Side-chain changes in a nanobody against a bacterial GAF domain-containing protein

The target is a bacterial GAF domain-containing protein.

Target sequence: MSFELQGSGTYEDVVLQAKALIEDEPELVPNMANLSALLNLTLKNINWVGFYTVQPDGNLLLGPFQGKPACIRIKAGRGVCGTALAEKKTLRVADVHAFPGHIACDSASRAEIVVPVMKDGKVYAVLDVDSPFEDRFTAEDEAFLTKIAALLAGKF

Starting nanobody, numbered sequentially rather than by an antibody scheme: QVQLQESGGGLVQAGGSLRLSCAASGTDDIIITMGWYRQAPGKEREFVATIFSSGITYYADSVKGRFTISRDNAKNTVYLQMNSLKPEDTAVYYCAVIIFPKDEPHYVLGYWGQGTQVTVSS

Predicted starting complex, target first:
């Protein structure tokens, strides 16, 4: 148990695993890398999970992730990630092909959820998850991912 | 059901101006963004400008300094002021909105208008 990370159990169990995984590590890159790996083990039927960090110019830069190579830079207000950043809100998108202004980094992706990593009303990063299946992400998935993002927000 | 009514297109000589408008109706939902996209014959639809409910705006590089987007939240209407028009701006201009449904926050829906023709003669 103490040496084996499974990404299994309920979402509540995985939140506890995530908390334990990052609580003693101050550095952002290792924490984002390990959270991406944990989420990739936990979430079924996804093809990408990772983070983009907010840069001094207000745009997004690719951080640690699991999946195929992705867009490196995303302008604020563009695509699902850029829109979530600008609105400071989670976006659940049933089909990215129907999202006005979508940036297609992976043509296989259909559903997408983007959760801002926020502290004191400021966005420091976004958590992004893609699926090749339409309407993959539910309100339950959103609640879970929001808790994961909140854990990481404590490290900024 | 969200309905988008575009207007203001037409024919104009290069260097001229047009003002497009798009009224969104049929929803009590929160309209996150209102925006404009365009499609020239034989080309893919491309981003022009978008404006958030907060008033924050974003523009394609090709229109910065010439086009100004604005919105009237009370009327759920977006405007595109197009100045210093070039023949390259000739396209069908589409209004688009992104909304949060009232009964499922953060679940996102997108809608497109029917388009309005803008023709810039040389």
């Amino acid at each position: 148990m103490s040496f084996e990370l499974q990404g299994s159990g309920t979402y509540e169990d995985v939140v506890l695993q995530a908390k334990a995984l990052i609580e003693d590590e101050p550095e952002l890159v290792p924490n984002m890398a390990n959270l991406s790996a944990l989420l990739n083990l936990t979430l079924k039927n996804i093809n990408w999970v990772g983070f983009y960090t907010v840069q001094p110019d207000g745009n997004l830069l690719l951080g640690p992730f699991q999946g195929k190579p992705a867009c490196i830079r995303i302008k604020a207000g563009r695509g699902v990630c850029g829109t979530a950043l600008a609105e400071k809100k989670t976006l659940r998108v049933a089909d990215v092909h129907a999202f006005p202004g979508h940036i297609a980094c992976d043509s296989a992706s259909r559903a997408e959820i983007v959760v801002p990593v926020m502290k004191d009303g400021k966005v420091y990063a976004v958590l992004d998850v893609d699926s090749p299946f339409e309407d993959r992400f539910t309100a339950e998935d959103e609640a879970f991912l929001t808790k994961i993002a909140a854990l990481l927000a404590g490290k900024f | 059901q969200v309905q988008l009514q575009e207007s203001g297109g037409g024919l104009v000589q290069a260097g001229g101006s047009l003002r497009l408008s798009c009224a969104a109706s049929g929803t009590d939902d929160i309209i996150i963004t209102m925006g404009w996209y365009r499609q020239a014959p034989g080309k893919e639809r491309e981003f022009v400008a978008t404006i958030f409910s907060s008033g924050i705006t974003y523009y394609a590089d090709s229109v910065k300094g010439r086009f100004t987007i604005s919105r009237d939240n009370a009327k759920n209407t977006v405007y595109l002021q197009m100045n210093s028009l070039k023949p390259e701006d000739t396209a069908v201009y589409y209004c688009a909105v992104i909304i949060f449904p009232k009964d499922e926050p953060h679940y996102v829906l997108g809608y497109w208008g029917q388009g309005t023709q803008v023709t810039v003669s040389s």

All structures and binding effects here are computed rather than measured, and they may be mistaken.

1. What happens with the change Ile32 to Val, in the binder's CDR1? The isoleucine rests against the target's Glu87. Result: a predicted loss, so the starting design remains the parent, the best design so far. Valine still touches Glu87, but with one carbon fewer it probably covers that surface less well.

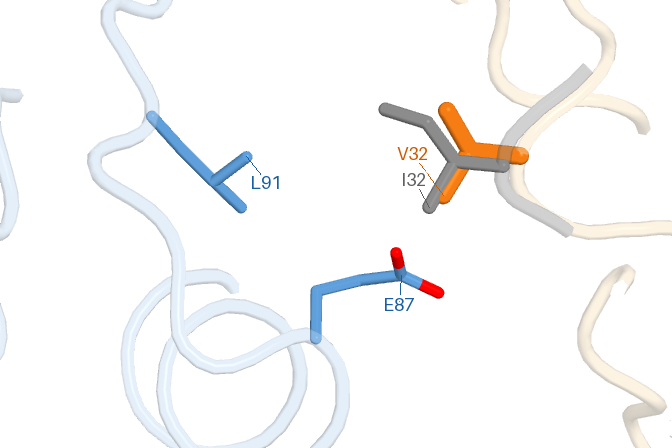
Ile32 to Val, with the old side chain in gray, the new one in orange, and the target's Glu87 and Leu91 in blue. Dashes in these pictures mark polar contacts in a single prediction; the discussion ignores those that don't recur across predictions.

2. How does Phe52 to His fare in CDR2? The phenyl ring lies against the target's Gly77, Thr83, Ala86 and Glu87. Result: computed binding goes down sharply. The mutant cannot be placed reliably on the target, so its contacts are unknown. A smaller, more polar ring may be a poor match for the nonpolar surface around Ala86.

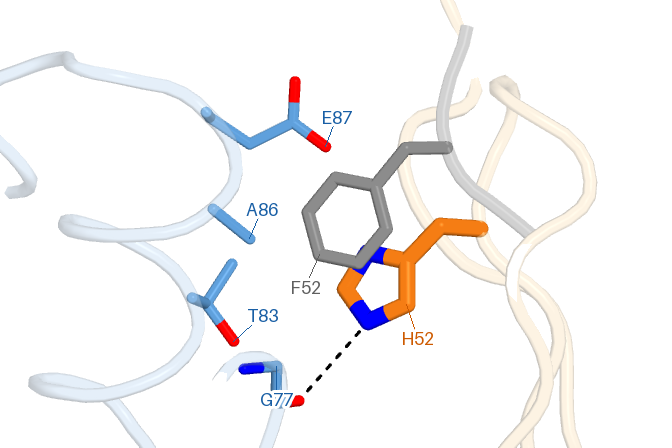
Phe52 to His, beside the target's Gly77, Thr83, Ala86 and Glu87.

3. What does Ile32 to Lys do? It puts a positive charge where isoleucine touches the target's acidic Glu87. Result: a large predicted loss, with no dependable model of the complex. A nearby opposite charge does not guarantee a salt bridge. Lysine may give up a snug nonpolar fit, and the target's neighboring Lys89 could repel it.

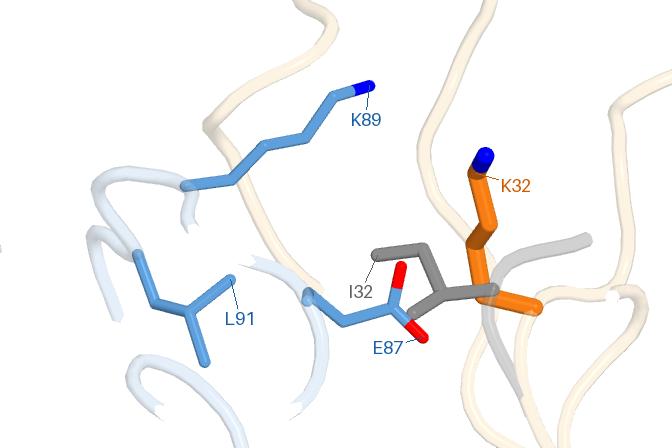
Ile32 to Lys, near the target's Glu87, Lys89 and Leu91.

4. What follows from a larger ring in CDR2, Tyr58 to Trp? The tyrosine sits against the target's Ala76, Gly77 and Ala86. Result: predicted binding is about the same, and the parent is kept. Tryptophan touches Ala76 and Gly77 and hydrogen-bonds to the Ala76 backbone, but leaves Ala86. The binder's Ser53 also gains hydrogen bonds to the target's Glu87. What is gained may simply offset what is given up.

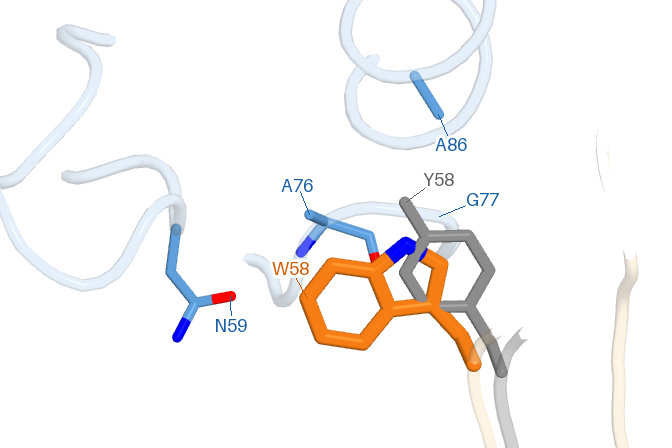
Tyr58 to Trp, with the target's Asn59, Ala76, Gly77 and Ala86.

5. What about His106 to Asn, in CDR3? The histidine touches the target's Thr90 and Glu142, hydrogen-bonds to Glu142, and pairs backbone to backbone with Arg92. Result: computed binding is essentially unchanged, and histidine stays. Asparagine reproduces these contacts, which suggests that a smaller polar side chain can do the work of the ring.

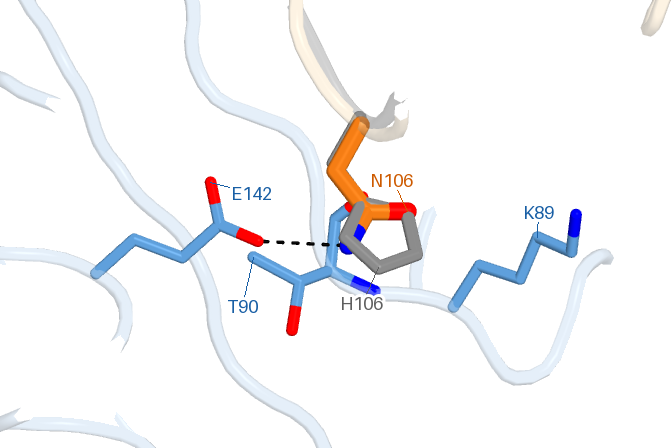
His106 to Asn, near the target's Lys89, Thr90 and Glu142.

6. How does the polar but uncharged change Ile32 to Gln turn out? The parent's isoleucine leans on the target's Glu87. Result: the mutant is predicted to bind more weakly, and its position on the target is uncertain. Glutamine carries no charge, so repulsion cannot be the whole story at this site. Isoleucine's nonpolar bulk probably matters too.

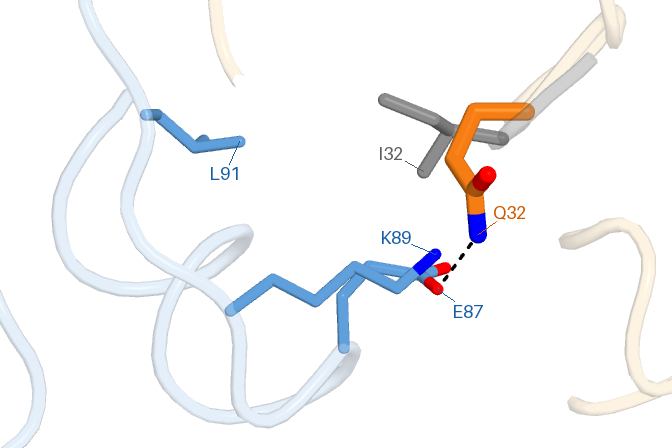
Ile32 to Gln, with the target's Glu87, Lys89 and Leu91.

7. What happens with Tyr58 to Ile? A branched aliphatic side chain replaces the ring that meets the target's Ala76, Gly77 and Ala86. Result: a predicted gain, and this mutant becomes the parent. Isoleucine settles against Gly77 and Arg78, while the binder's Ser53 gains hydrogen bonds to the target's Glu87. Those bonds also appear with tryptophan, without a net benefit, so a better fit against the target's loop is the likelier explanation.

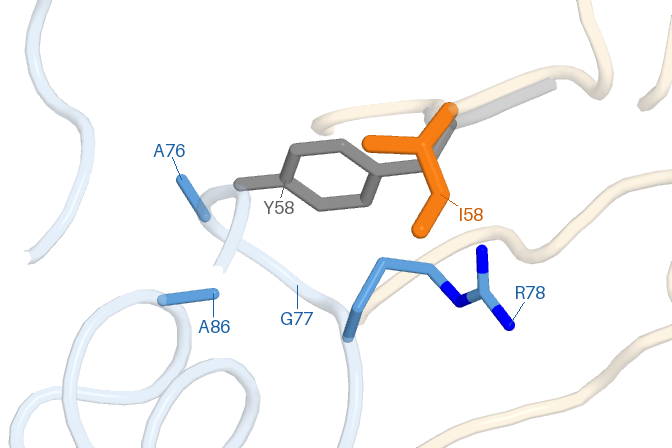
Tyr58 to Ile, beside the target's Ala76, Gly77, Arg78 and Ala86.

8. How does Ile32 to Arg behave in this parent? The isoleucine now only grazes the target's Glu87. Result: computed binding falls steeply, and no reliable bound arrangement emerges. So light a contact hardly explains a loss of this size. As with lysine, the trouble may lie in accommodating a long, positive side chain near the target's Lys89.

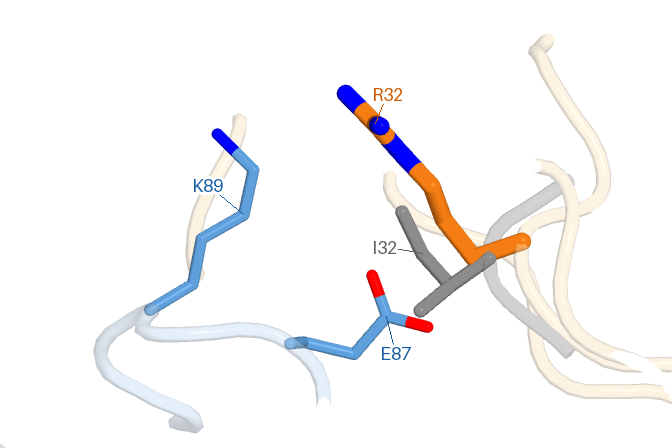
Ile32 to Arg, near the target's Glu87 and Lys89.

9. What comes of shortening an acid in CDR3, Glu104 to Asp? The glutamate forms a salt bridge with the target's Arg92 in the starting design, but has no consistent target contact in the parent. Result: the mutant is predicted to bind more tightly and becomes the parent, carrying both Ile58 and Asp104. Aspartate makes the salt bridge with Arg92. Being shorter and less flexible, it plausibly holds its charge in place more steadily.

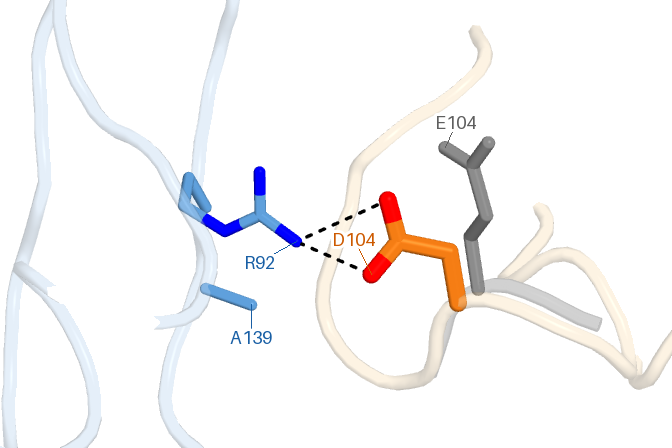
Glu104 to Asp, with the target's Arg92 and Ala139.

10. With Asp104 in place, what does the reversal Ile58 to Tyr do? The isoleucine lies against the target's Gly77 and Arg78. Result: computed binding goes down, and Ile58 is retained. Tyrosine returns to Ala76, Gly77 and Ala86, and the binder's Asp61 regains a salt bridge with the target's Lys75 that is present in the starting design. That bridge apparently does not make up for losing isoleucine's fit by Arg78.

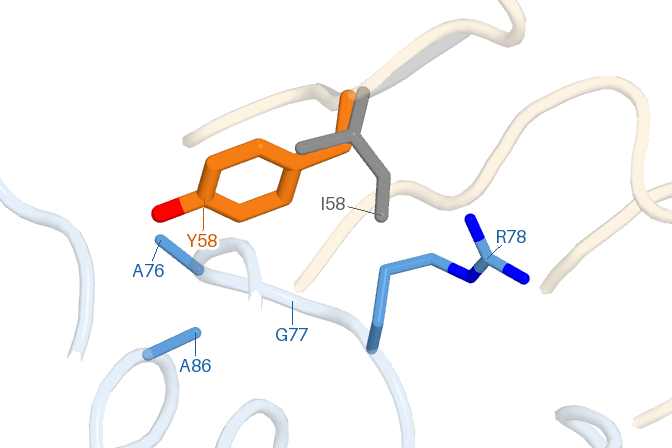
Ile58 to Tyr, beside the target's Ala76, Gly77, Arg78 and Ala86.

11. What is the effect of Ile98 to Val, in CDR3? The isoleucine presses against the target's Phe99 and Pro100. Result: a large predicted loss. Valine touches the same residues. Elsewhere, the binder's Ser53 loses its backbone hydrogen bond to the target's Glu87, while the binder's Asp61 gains the bridge to the target's Lys75. These contacts do not readily explain the size of the loss, though removing a carbon may loosen a tight hydrophobic fit.

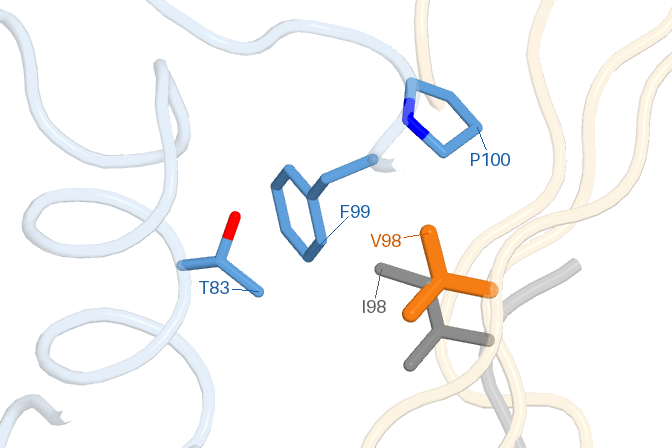
Ile98 to Val, with the target's Thr83, Phe99 and Pro100.

12. What happens with His106 to Gly? The histidine's side chain meets the target's Thr90 and hydrogen-bonds to Glu142, and its backbone pairs with Arg92. Result: the mutant is predicted to bind much more weakly. Glycine keeps only the backbone bond, and the binder's Val108 no longer rests against Arg92. Since asparagine is tolerated, the site seems to need a side chain that reaches Thr90 and Glu142. Glycine may also make the loop too flexible.

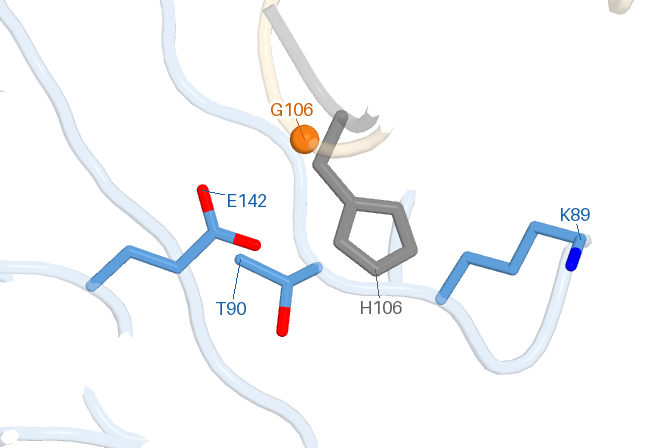
His106 to Gly, near the target's Lys89, Thr90 and Glu142.

13. How does Ile32 to Arg fare now that the parent carries Asp104? Here the isoleucine lightly brushes the target's Glu87 and Leu91. Result: again a large predicted loss, with no trustworthy placement of the binder. The same outcome in both parents suggests a local mismatch, which the change in CDR3 does not relieve.

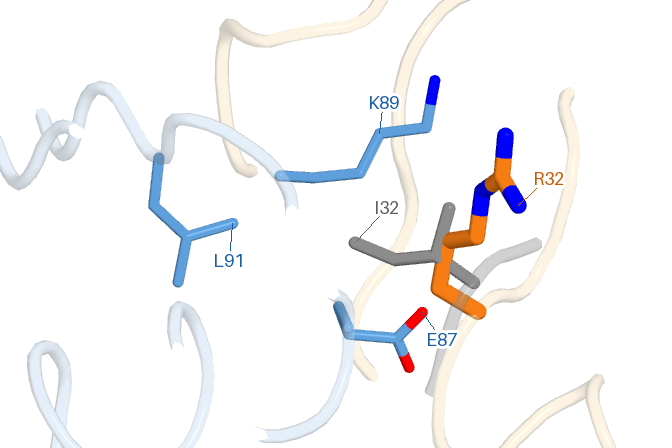
Ile32 to Arg, with the target's Glu87, Lys89 and Leu91.

14. What does Asp104 to Asn do? It puts a neutral amide in place of the acid that forms a salt bridge with the target's Arg92. Result: computed binding drops a long way, and Asp104 stays. Asparagine still hydrogen-bonds to Arg92. Because the two side chains have nearly the same shape, the comparison points to the negative charge as the important feature.

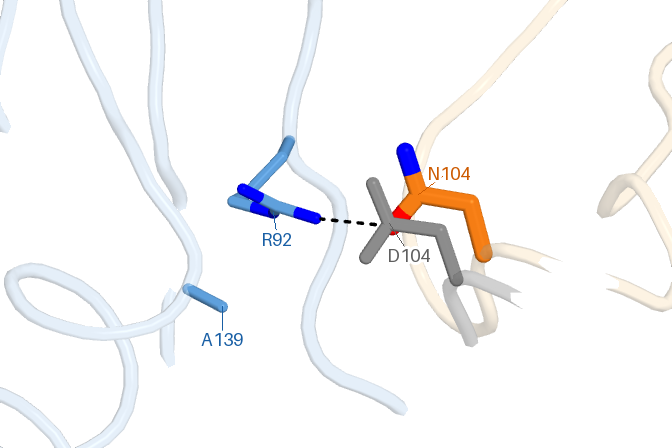
Asp104 to Asn, beside the target's Arg92 and Ala139.

15. What happens with Phe52 to Ile? A branched aliphatic side chain replaces the ring that spans the target's Gly77, Thr83, Ala86 and Glu87. Result: the predicted loss is large. Isoleucine reaches only Ala86, and the binder's Lys64 comes close to the target's like-charged Lys75. Taken with the histidine mutant, this suggests that the patch needs a side chain that is both broad and nonpolar.

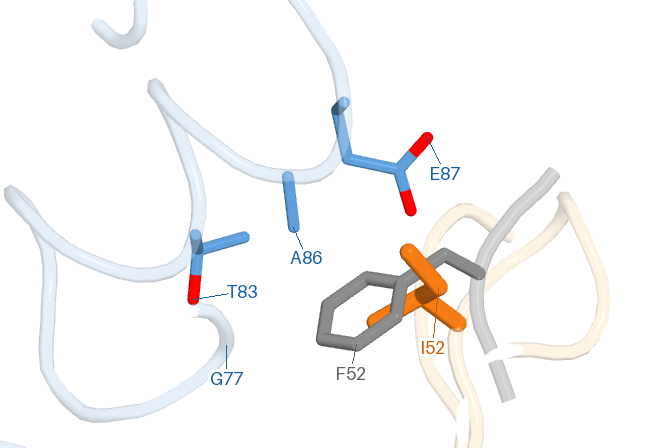
Phe52 to Ile, with the target's Gly77, Thr83, Ala86 and Glu87.

16. What follows from Gly110 to Ala, in CDR3? The glycine makes only glancing contact with the target's Pro100. Result: computed binding goes up, and Ala110 joins Ile58 and Asp104 in the new parent. Alanine sits against Pro100. Its methyl group probably fills a small space beside the proline ring, and it may also stiffen the binder's backbone.

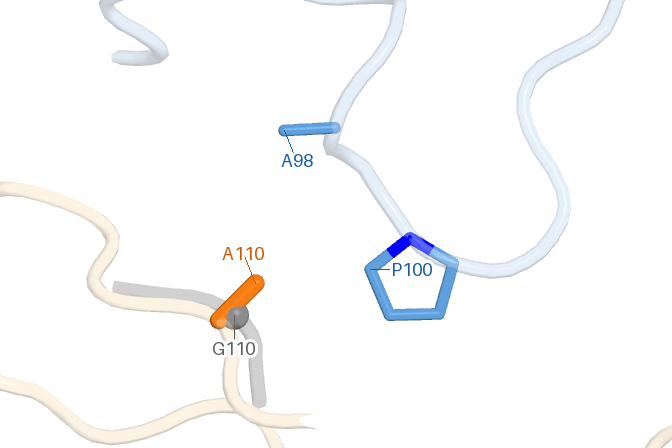
Gly110 to Ala, near the target's Ala98 and Pro100.

17. How does Tyr107 to Ser turn out? This CDR3 tyrosine lies against the target's Arg92 and Ala94 and hydrogen-bonds to Asp135. Result: the mutant is predicted to bind far more weakly, and the modelled complex is too uncertain to show its contacts. Serine keeps a hydroxyl group, but it is presumably too short to cover Arg92 or reach Asp135.

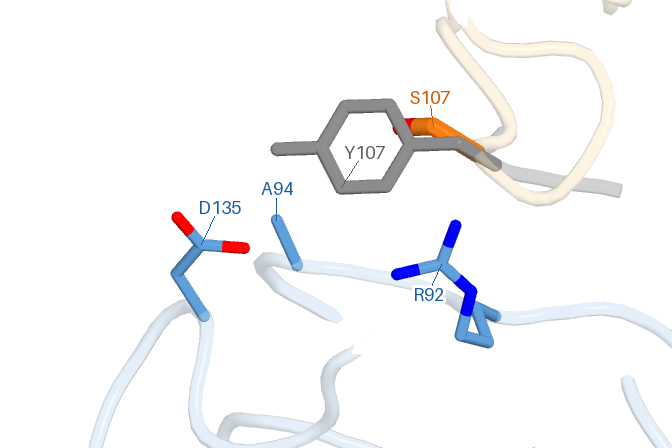
Tyr107 to Ser, with the target's Arg92, Ala94 and Asp135.

18. What about Tyr107 to Met? A long, nonpolar side chain replaces the tyrosine that touches the target's Arg92 and Ala94 and bonds to Asp135. Result: a large predicted loss, so Tyr107 stays. Methionine only skims Arg92, and the binder's Thr33 loses its hydrogen bond to the target's Glu87. With serine also disfavored, the site appears to prefer tyrosine's combination of a flat ring and a polar tip.

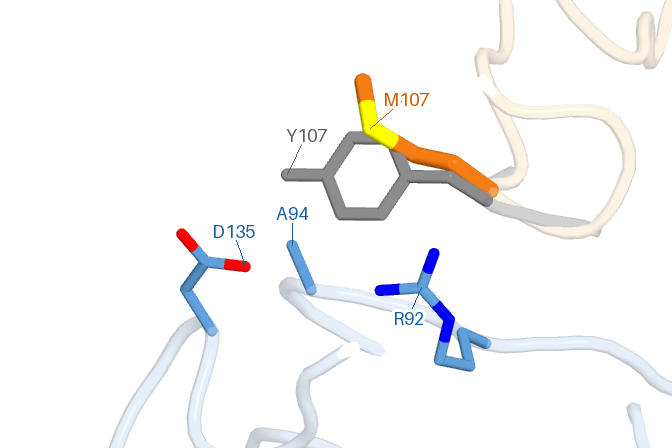
Tyr107 to Met, beside the target's Arg92, Ala94 and Asp135.

The best design overall carries Tyr58 to Ile, Glu104 to Asp and Gly110 to Ala, and it is predicted to bind much more tightly than the starting nanobody.

Final sequence: QVQLQESGGGLVQAGGSLRLSCAASGTDDIIITMGWYRQAPGKEREFVATIFSSGITIYADSVKGRFTISRDNAKNTVYLQMNSLKPEDTAVYYCAVIIFPKDDPHYVLAYWGQGTQVTVSS

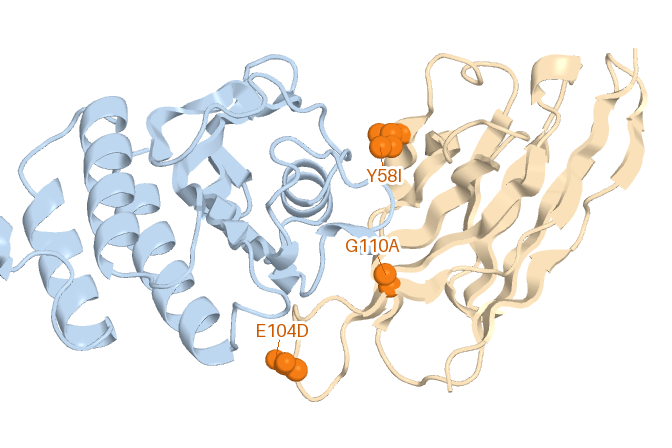
The whole final complex, with the target in pale blue, the binder in pale orange, and the side chains that differ from the start as orange spheres.

What, then, does this target want from a binder? Along the target's strand around Arg92, the predictions favor a CDR3 that pairs backbone to backbone through residues 106 and 108. They favor a short acid at binder position 104 for the salt bridge, histidine or asparagine at 106 to reach the target's Glu142, and tyrosine at 107 to cover Arg92 and reach the target's Asp135.

Around the target's Phe99 and Pro100, they favor close nonpolar packing, with isoleucine at binder position 98 and alanine at 110. Across the target's Gly77 loop and the helix bearing Glu87, they favor phenylalanine at binder position 52 and isoleucine at 32 and 58. The binder's Thr33, Tyr37, Phe47, Ser53, Ala96, Phe100, Val108 and Trp112 also contact the target in the final model, but no mutant tests their side chains.

The predictions argue against positive, polar or smaller side chains at binder position 32, against a more polar or narrower one at 52, and against neutralizing 104. They also disfavor trimming Ile98, removing the side chain at 106, and replacing Tyr107 with a small or flexible residue.